A nanobody against a C-X-C motif chemokine

The starting design is a nanobody of 122 residues that sits across two neighbouring features of its target, a C-X-C motif chemokine from Sauria. One is the helix near the chemokine's C-terminus, and the other is a loop that runs into a short helical turn. All structures and binding effects described here are computed, and none is measured.

Target sequence: MNGKLVAVLALFLISAAMSQGRTLARMGMELRCQCIATHSKFIPPRNIQDVKLTQSGPHCKNVEVIATLKDGKEVCLDPTAPWVQVIIKAILAK

Starting design: QVQLVESGGGLVQAGASLRLSCAASGSINEDGLLQVGWYRQAPGKQRELVAAIITGLGIINYADSVKGRFTISRDRAKNMVYLQMNSLKPEDTAVYYCNFKQVRDDEEYDSWGQGTQVTVSS

Here is the predicted structure of the unmutated complex.
Amino acid sequence: MNGKLVAVLALFLISAAMSQGRTLARMGMELRCQCIATHSKFIPPRNIQDVKLTQSGPHCKNVEVIATLKDGKEVCLDPTAPWVQVIIKAILAK
Amino acid sequence: QVQLVESGGGLVQAGASLRLSCAASGSINEDGLLQVGWYRQAPGKQRELVAAIITGLGIINYADSVKGRFTISRDRAKNMVYLQMNSLKPEDTAVYYCNFKQVRDDEEYDSWGQGTQVTVSS
């Protein structure tokens, strides 16, 4: 009786650990992406101090475009926006 | 609309220098993303980028074939864009076009000049 209960409980604990392991792996992939959301509205270049392009990799499949504004705030730009694509192409052509 | 007029082309020998000028007039939206640049087209070939500036961001691009020889610059007060071409080669022979690309949100406005001929003889 106790051996069967321990075996069933061990199977639940193993299954829960395996499920949490897969969740943590997906969270780890998402945690390496710096951008949770992106900004598509045009930002005038006079308000931008710098733009950093981060290429995709094993843990973040998205290209990330991060602008540092003159006030020090960082904004993730939408890589699909036409005005952002002009900036991406210019950075990559360097 | 922006109107562009190129000047400074001509016939020169290999190793010489030329300075191309582009005079811009009309409505220039400096609040937008403005790319100013030079393209060239040789006979039977496609138009190619030579040099470009994205204003306000400090990004300057050159074609690999001209790096170290050509310099793009802009005089915003005079609405002029320049291309200093040093150590010219016969393969630099082309019609050179000035281009202003203005981008704001989903709108893109391209303006092109009529072109100026550059011919480099051996």
């Amino acid at each position: 009786m106790n051996g069967k209960l321990v075996a069933v409980l061990a199977l639940f604990l193993i299954s829960a650990a395996m499920s949490q392991g897969r969740t943590l792996a997906r969270m780890g992939m998402e945690l390496r992406c710096q951008c949770i959301a992106t900004h598509s509205k045009f930002i005038p270049p006079r308000n931008i101090q710098d733009v950093k392009l981060t290429q995709s990799g094993p843990h973040c499949k998205n290209v990330e475009v991060i602008a540092t504004l003159k006030d020090g705030k960082e904004v993730c730009l939408d890589p699909t926006a036409p005005w952002v694509q002009v900036i991406i192409k210019a950075i990559l052509a360097k | 609309q922006v109107q562009l007029v190129e000047s400074g082309g001509g016939l020169v020998q290999a190793g010489a220098s030329l300075r191309l000028s582009c005079a811009a007039s009309g409505s220039i939206n400096e609040d937008g993303l403005l790319q100013v640049g030079w393209y060239r087209q040789a006979p039977g070939k496609q138009r190619e980028l030579v040099a470009a500036i994205i204003t306000g961001l400090g990004i300057i691009n050159y074609a690999d074939s001209v790096k170290g020889r050509f310099t793009i610059s802009r005089d915003r007060a005079k609405n002029m864009v320049y291309l200093q071409m040093n150590s010219l080669k016969p393969e630099d022979t082309a019609v050179y076009y000035c281009n202003f690309k203005q981008v704001r949100d989903d709108e893109e406005y391209d303006s092109w000049g009529q072109g100026t001929q550059v011919t480099v003889s051996s």

Residues are numbered sequentially along each chain, without an antibody numbering scheme. In the binder's CDR1, D31 forms a salt bridge with target R46, and L33 lies against target F42, P45, V86 and I87. CDR2 follows the long helix: I54 meets target V86 and A90, L57 meets P45, I48 and I87, and I59 meets A90, I91 and K94. Binder N61 hydrogen-bonds to the backbone of target A90 and rests against A93. In CDR3, V103 touches target W83, while R104 and D105 lie against F42, with D105 also bonding to its backbone.

Each variant is built on the best design so far, the parent sequence, and compared with it. Substitutions are always in the binder.

1. I54->V leaves computed binding about the same. In this CDR2 position, isoleucine lies against target V86 and A90, whereas valine, one carbon shorter, only grazes A90. Since giving up that packing costs so little, the isoleucine probably contributes little to begin with. The parent sequence stays.

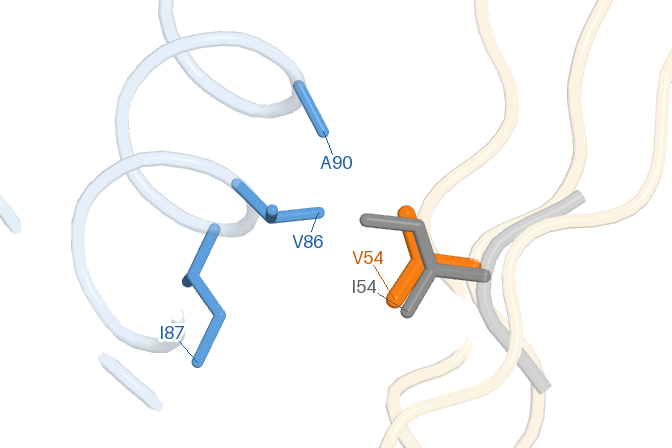
I54->V beside target V86, I87 and A90, with the old side chain in gray, the new one in orange and target residues in blue. Each close-up shows one of several predicted models, with close polar atoms joined by dashes; the text goes by what most predictions agree on, which may be fewer bonds.

2. R104->Q, in CDR3, makes no real difference to predicted binding. Glutamine rests against target F42 as arginine does, so the positive charge seems dispensable. Next door, binder D105 loses both its packing and its backbone hydrogen bond with F42, without an evident penalty. R104 is retained.

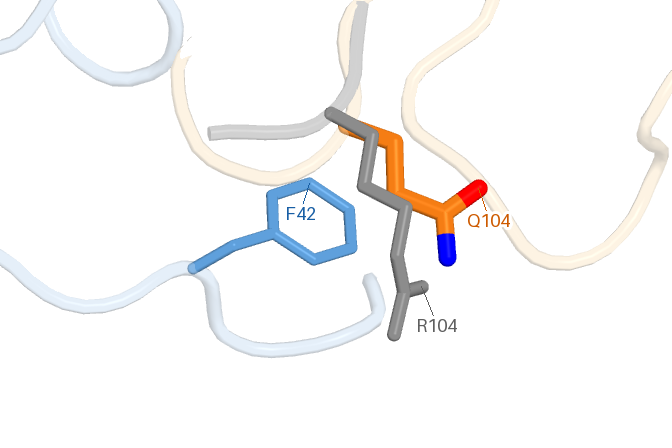
R104->Q next to target F42.

3. D105->I is a poorer predicted binder. The aspartate lies against target F42 and bonds to its backbone; with isoleucine, the complex has no reliable placement, so there are no new contacts to read. A carboxylate can accept hydrogen bonds and is comfortable in water, and a branched hydrocarbon offers neither property. The substitution is dropped.

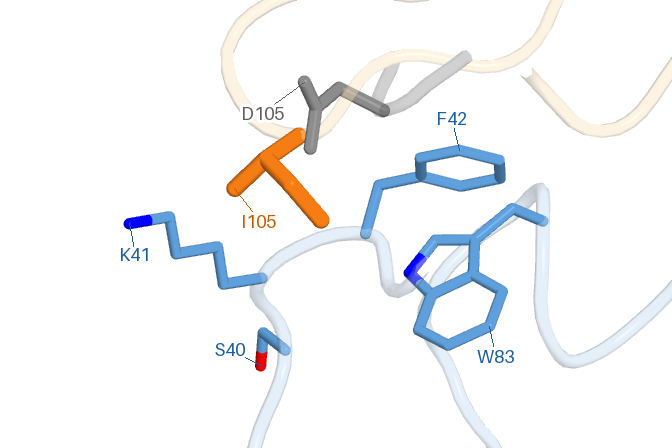
D105->I with target S40, K41, F42 and W83.

4. With D105->L, computed binding goes down as well, and the binding geometry is again uncertain. Moving the side chain's branch point does not help, which suggests that the position prefers polarity. The bond to target F42 is unlikely to be the whole explanation, because variant 2 loses it harmlessly. The aspartate may also support the shape of CDR3, and it stays.

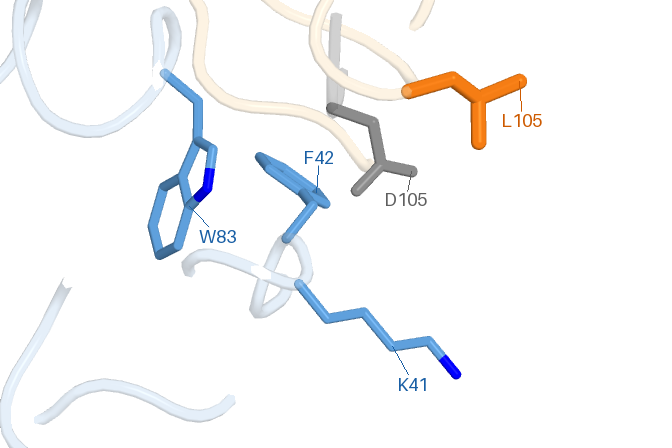
D105->L with target K41, F42 and W83.

5. I54->F brings a large predicted gain. Where isoleucine reaches target V86 and A90, phenylalanine also reaches P45 and I87, spanning the nonpolar surface between the short turn and the long helix. The binder shifts, and CDR1 rearranges its contacts: L33 leaves target F42, P45 and V86, while L34 meets P45, D31 meets P44 and E30 meets R46. The benefit plausibly comes from both the fuller packing and the new seating. This variant becomes the parent sequence.

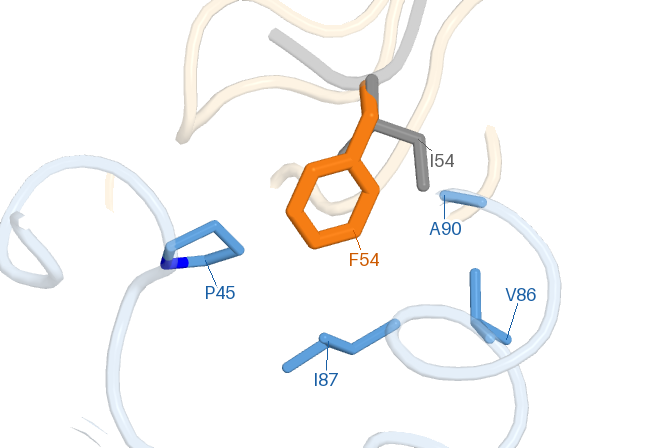
I54->F among target P45, V86, I87 and A90.

6. F54->L + N61->Y makes predicted binding much weaker. Leucine holds on to target I87 and A90 but lets go of P45 and V86. Tyrosine lies against A90 and A93 without the asparagine's hydrogen bond to the A90 backbone. Elsewhere, binder E30, L34 and L57 lose contact with target R46, P45 and D50, respectively. With both CDR2 positions changed together, this variant cannot tell us which is responsible, and neither change is carried forward.

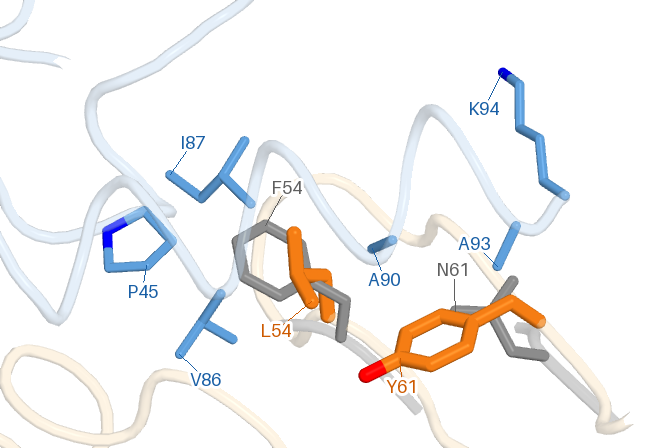
F54->L + N61->Y with target P45, V86, I87, A90, A93 and K94.

7. G32->Y + Q35->R + V103->F is superior by the score. In CDR1, position 32 only brushes target F42 and position 35 only brushes V86, both before and after. The visible change is in CDR3, where valine touches just F42 in the parent sequence and phenylalanine extends to P82 and W83 as well. A ring suits that cluster of aromatic and proline side chains, although the gain cannot be assigned to it alone. Binder L34 picks up target I87 and L57 picks up P45 and I87, while L34 and F54 leave P45 and E30 leaves R46. All three substitutions enter the parent sequence.

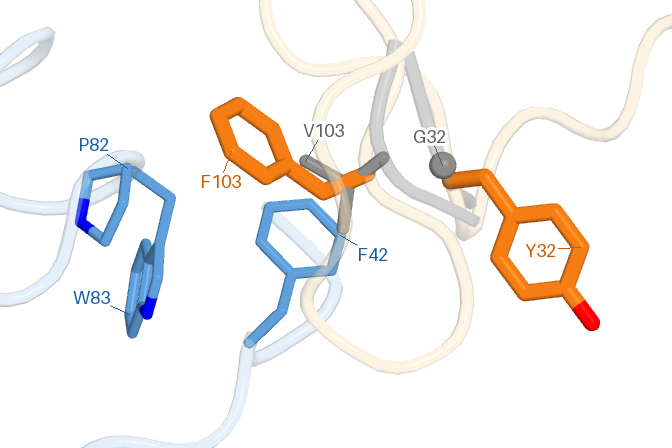
V103->F and G32->Y, with target F42, P82 and W83.

8. For G56->R + I59->Q + N61->Y, computed binding goes down sharply, and no dependable pose emerges. In the parent sequence, G56 skims target P45 and I48, I59 lies along K94, and N61 bonds to the backbone of A90. The variant puts a long charged residue in place of a glycine, makes a hydrophobic position polar and removes the hydrogen-bonding amide at 61. Any of these could disturb CDR2, and the set is discarded.

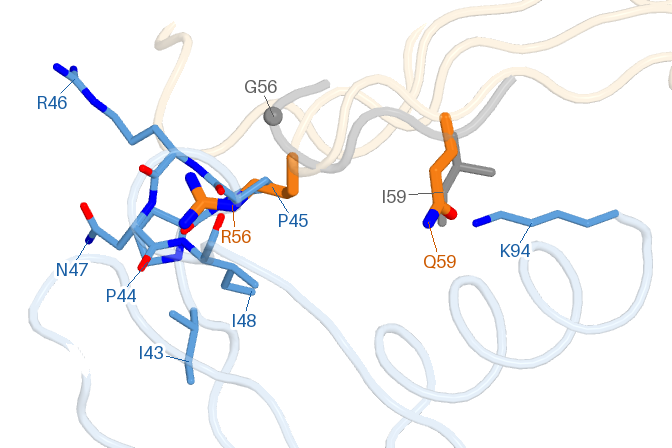
I59->Q and G56->R laid onto the parent sequence's pose, near target P45, R46, I48 and K94.

9. N61->Y on its own produces a large predicted loss. Asparagine both touches target A90 and bonds to its backbone, whereas tyrosine only rests on A93. Binder L57 moves from target P45 and I48 to D50 and V51, and L34 trades F42 for P45. A compact amide seems to fit this end of the helix in a way that a bulky ring cannot. This substitution could be enough to account for variants 6 and 8, though it does not show that their other changes are harmless. N61 stays.

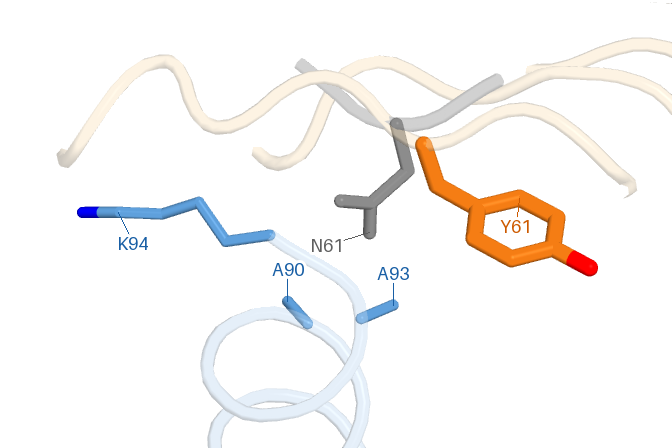
N61->Y beside target A90, A93 and K94.

10. T55->F + N61->F is far inferior by the score. Threonine 55 hardly reaches target P45, and phenylalanine there makes only glancing contact with P45 and R46. At 61, phenylalanine behaves like tyrosine, touching A93 and giving up the bond to A90. That repeated pattern points to position 61, although T55->F is not tested separately. The parent sequence is unchanged.

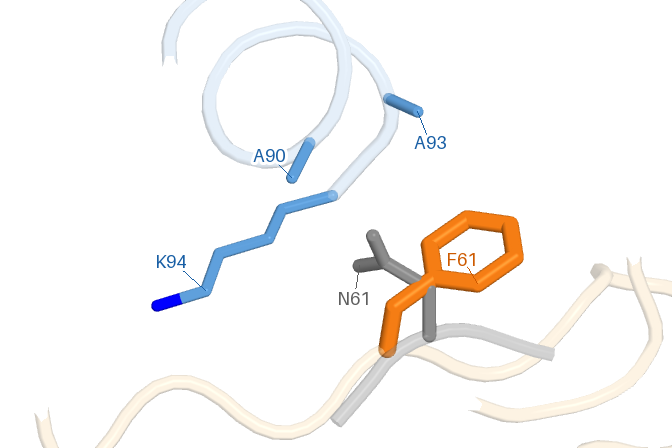
N61->F beside target A90, A93 and K94.

11. L34->I gives weaker predicted binding. This CDR1 leucine is nestled among target F42, W83, V86 and I87, yet its isomer keeps no consistent contact with the target. The binder shifts, and L33 returns to F42, P45 and V86, much as in the starting design. Binder D31 loses its packing with target P44, N61 with A90 and K101 with V86. The two side chains are similarly hydrophobic, so the likely cause is how isoleucine's particular shape fits this site. L34 is kept.

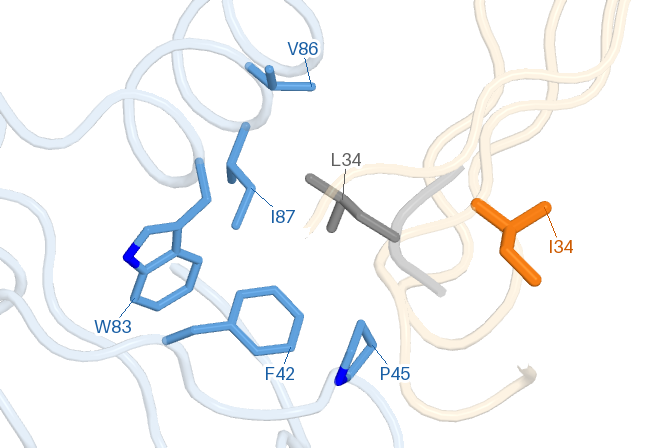
L34->I with target F42, P45, W83, V86 and I87.

12. I59->V is a predicted loss. Both side chains lie against target K94, so the local contact does not explain it. The differences are elsewhere: binder L57 moves from target P45 and I48 to D50 and V51, L34 loses F42, and F103 gains V86. The shorter residue may change how CDR2 settles on the helix. It is not adopted.

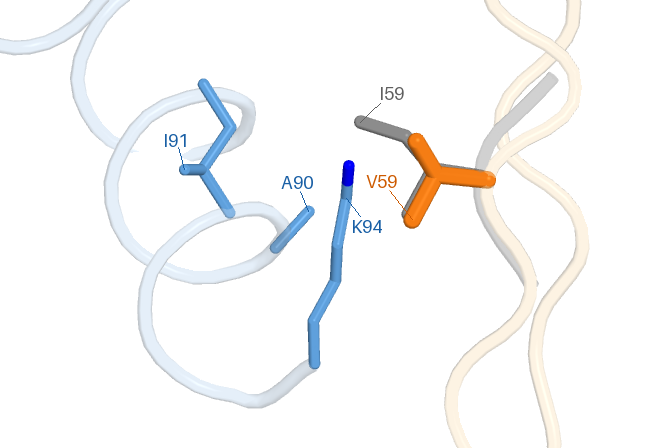
I59->V near target A90, I91 and K94.

13. I59->L is level with the parent sequence by the score. Leucine rests on target A90 instead of K94, while binder F54 gains I87 and L57 loses P45. Taken with the valine result, this suggests that side-chain size matters more at 59 than the exact branching. With no advantage to the change, I59 remains.

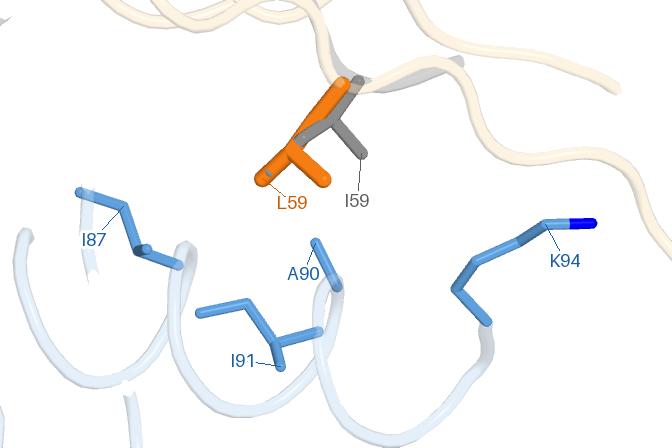
I59->L near target I87, A90, I91 and K94.

14. Y32->P is a much poorer predicted binder. The tyrosine makes only marginal contact with target F42, and the proline variant cannot be placed with confidence. Lost packing is therefore an unlikely explanation. Proline restricts the backbone and lacks an amide hydrogen, so it may distort the stretch of CDR1 that presents D31 and L34. Y32 stays.

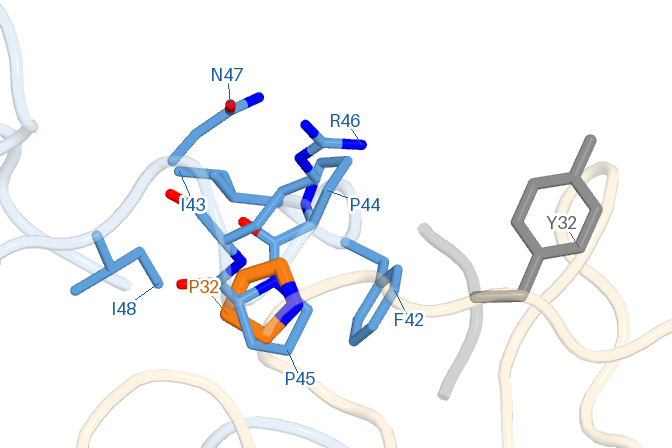
Y32->P laid onto the parent sequence's pose, beside the target stretch from F42 to I48.

15. Under F54->Y + N61->W + F103->V, computed binding goes down steeply, with no trustworthy arrangement of the complex. Position 54 gains a hydroxyl where it faces nonpolar target V86 and A90. Position 61 swaps the amide that bonds to A90 for a still larger ring, and 103 gives up the phenyl group that meets F42, P82 and W83. Each is a plausible liability, but their effects cannot be separated, and none is kept.

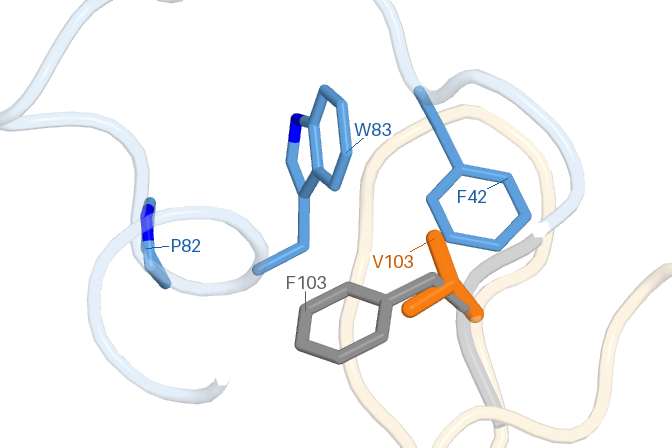
F103->V with target F42, P82 and W83.

16. L33->I + F54->L gives stronger predicted binding. Position 33 only skims target P45 with either residue. At 54, phenylalanine touches V86 and A90 in the parent sequence, and leucine touches I87 and A90. Binder R35 now rests against V86, and L57 exchanges P45, I48 and I87 for D50 and V51. A similar move of L57 accompanies losses in variants 9 and 12, so it is no clear explanation, and neither substitution can take the credit alone. Still, a ring is evidently not required at 54, which fits N61->Y being the main problem in variant 6. The pair becomes part of the parent sequence.

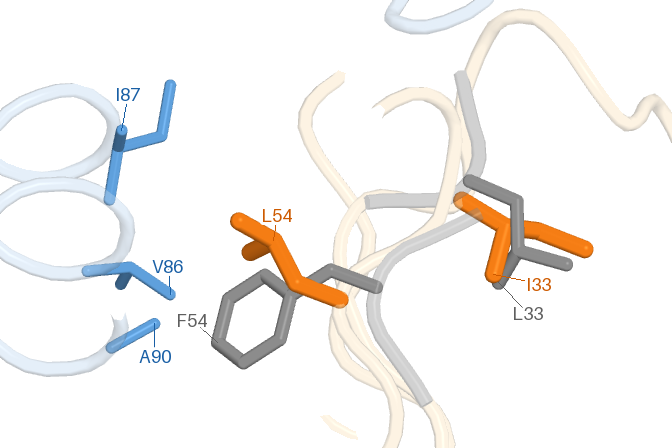
F54->L + L33->I, with target V86, I87 and A90.

17. L34->V leaves predicted binding essentially unchanged. Valine keeps target F42 and V86 but no longer reaches W83 and I87. Binder L54 and F103 both gain contact with V86, which may compensate. Valine branches next to the backbone just as isoleucine does, so that branching alone cannot explain variant 11, although the parent sequence differs here. L34 is retained.

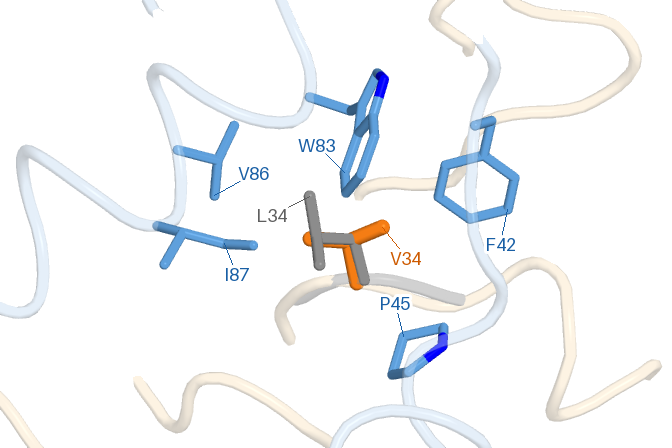
L34->V with target F42, P45, W83, V86 and I87.

The best design overall is variant 16, a far better predicted binder than the start, with a confidently modelled interface. Relative to the starting design, it carries G32->Y + L33->I + Q35->R + I54->L + V103->F.

Final design: QVQLVESGGGLVQAGASLRLSCAASGSINEDYILRVGWYRQAPGKQRELVAAILTGLGIINYADSVKGRFTISRDRAKNMVYLQMNSLKPEDTAVYYCNFKQFRDDEEYDSWGQGTQVTVSS

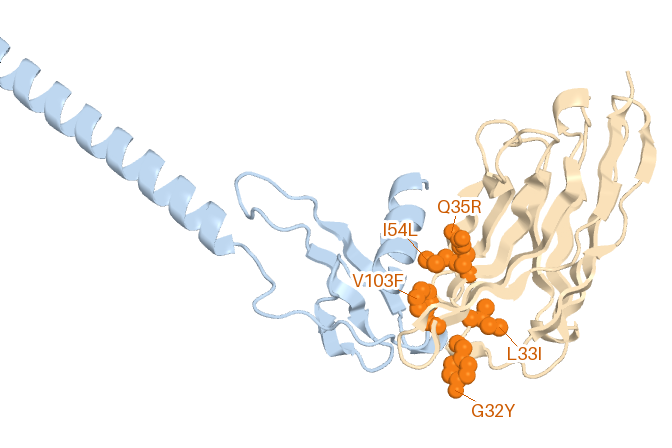
The whole final complex, with the target in pale blue, the binder in pale orange and the side chains that differ from the start as orange spheres.

What the predictions favor against this target is well-fitted hydrophobic cover of F42 and the helix face formed by P82, W83, V86, I87 and A90. Binder position 34 sits in the middle and takes leucine or valine. Position 54 does well with phenylalanine, or with leucine alongside I33, and phenylalanine at 103, introduced with Y32 and R35, covers target F42, P82 and W83. Isoleucine or leucine suits 59, near target A90 and K94. In the final model, binder R35 and K101 also lie against target V86, and L57 against D50 and V51.

Around that core, the favored design keeps its polar contacts. Binder N61 bonds to the backbone of target A90, D31 pairs with R46, and D106 lies against K41 and now supplies the bond to the F42 backbone, though the roles of these two aspartates are not tested by substitution. The predictions argue against aromatic residues at 61, proline at 32, isoleucine at 34, valine at 59, and isoleucine or leucine in place of D105.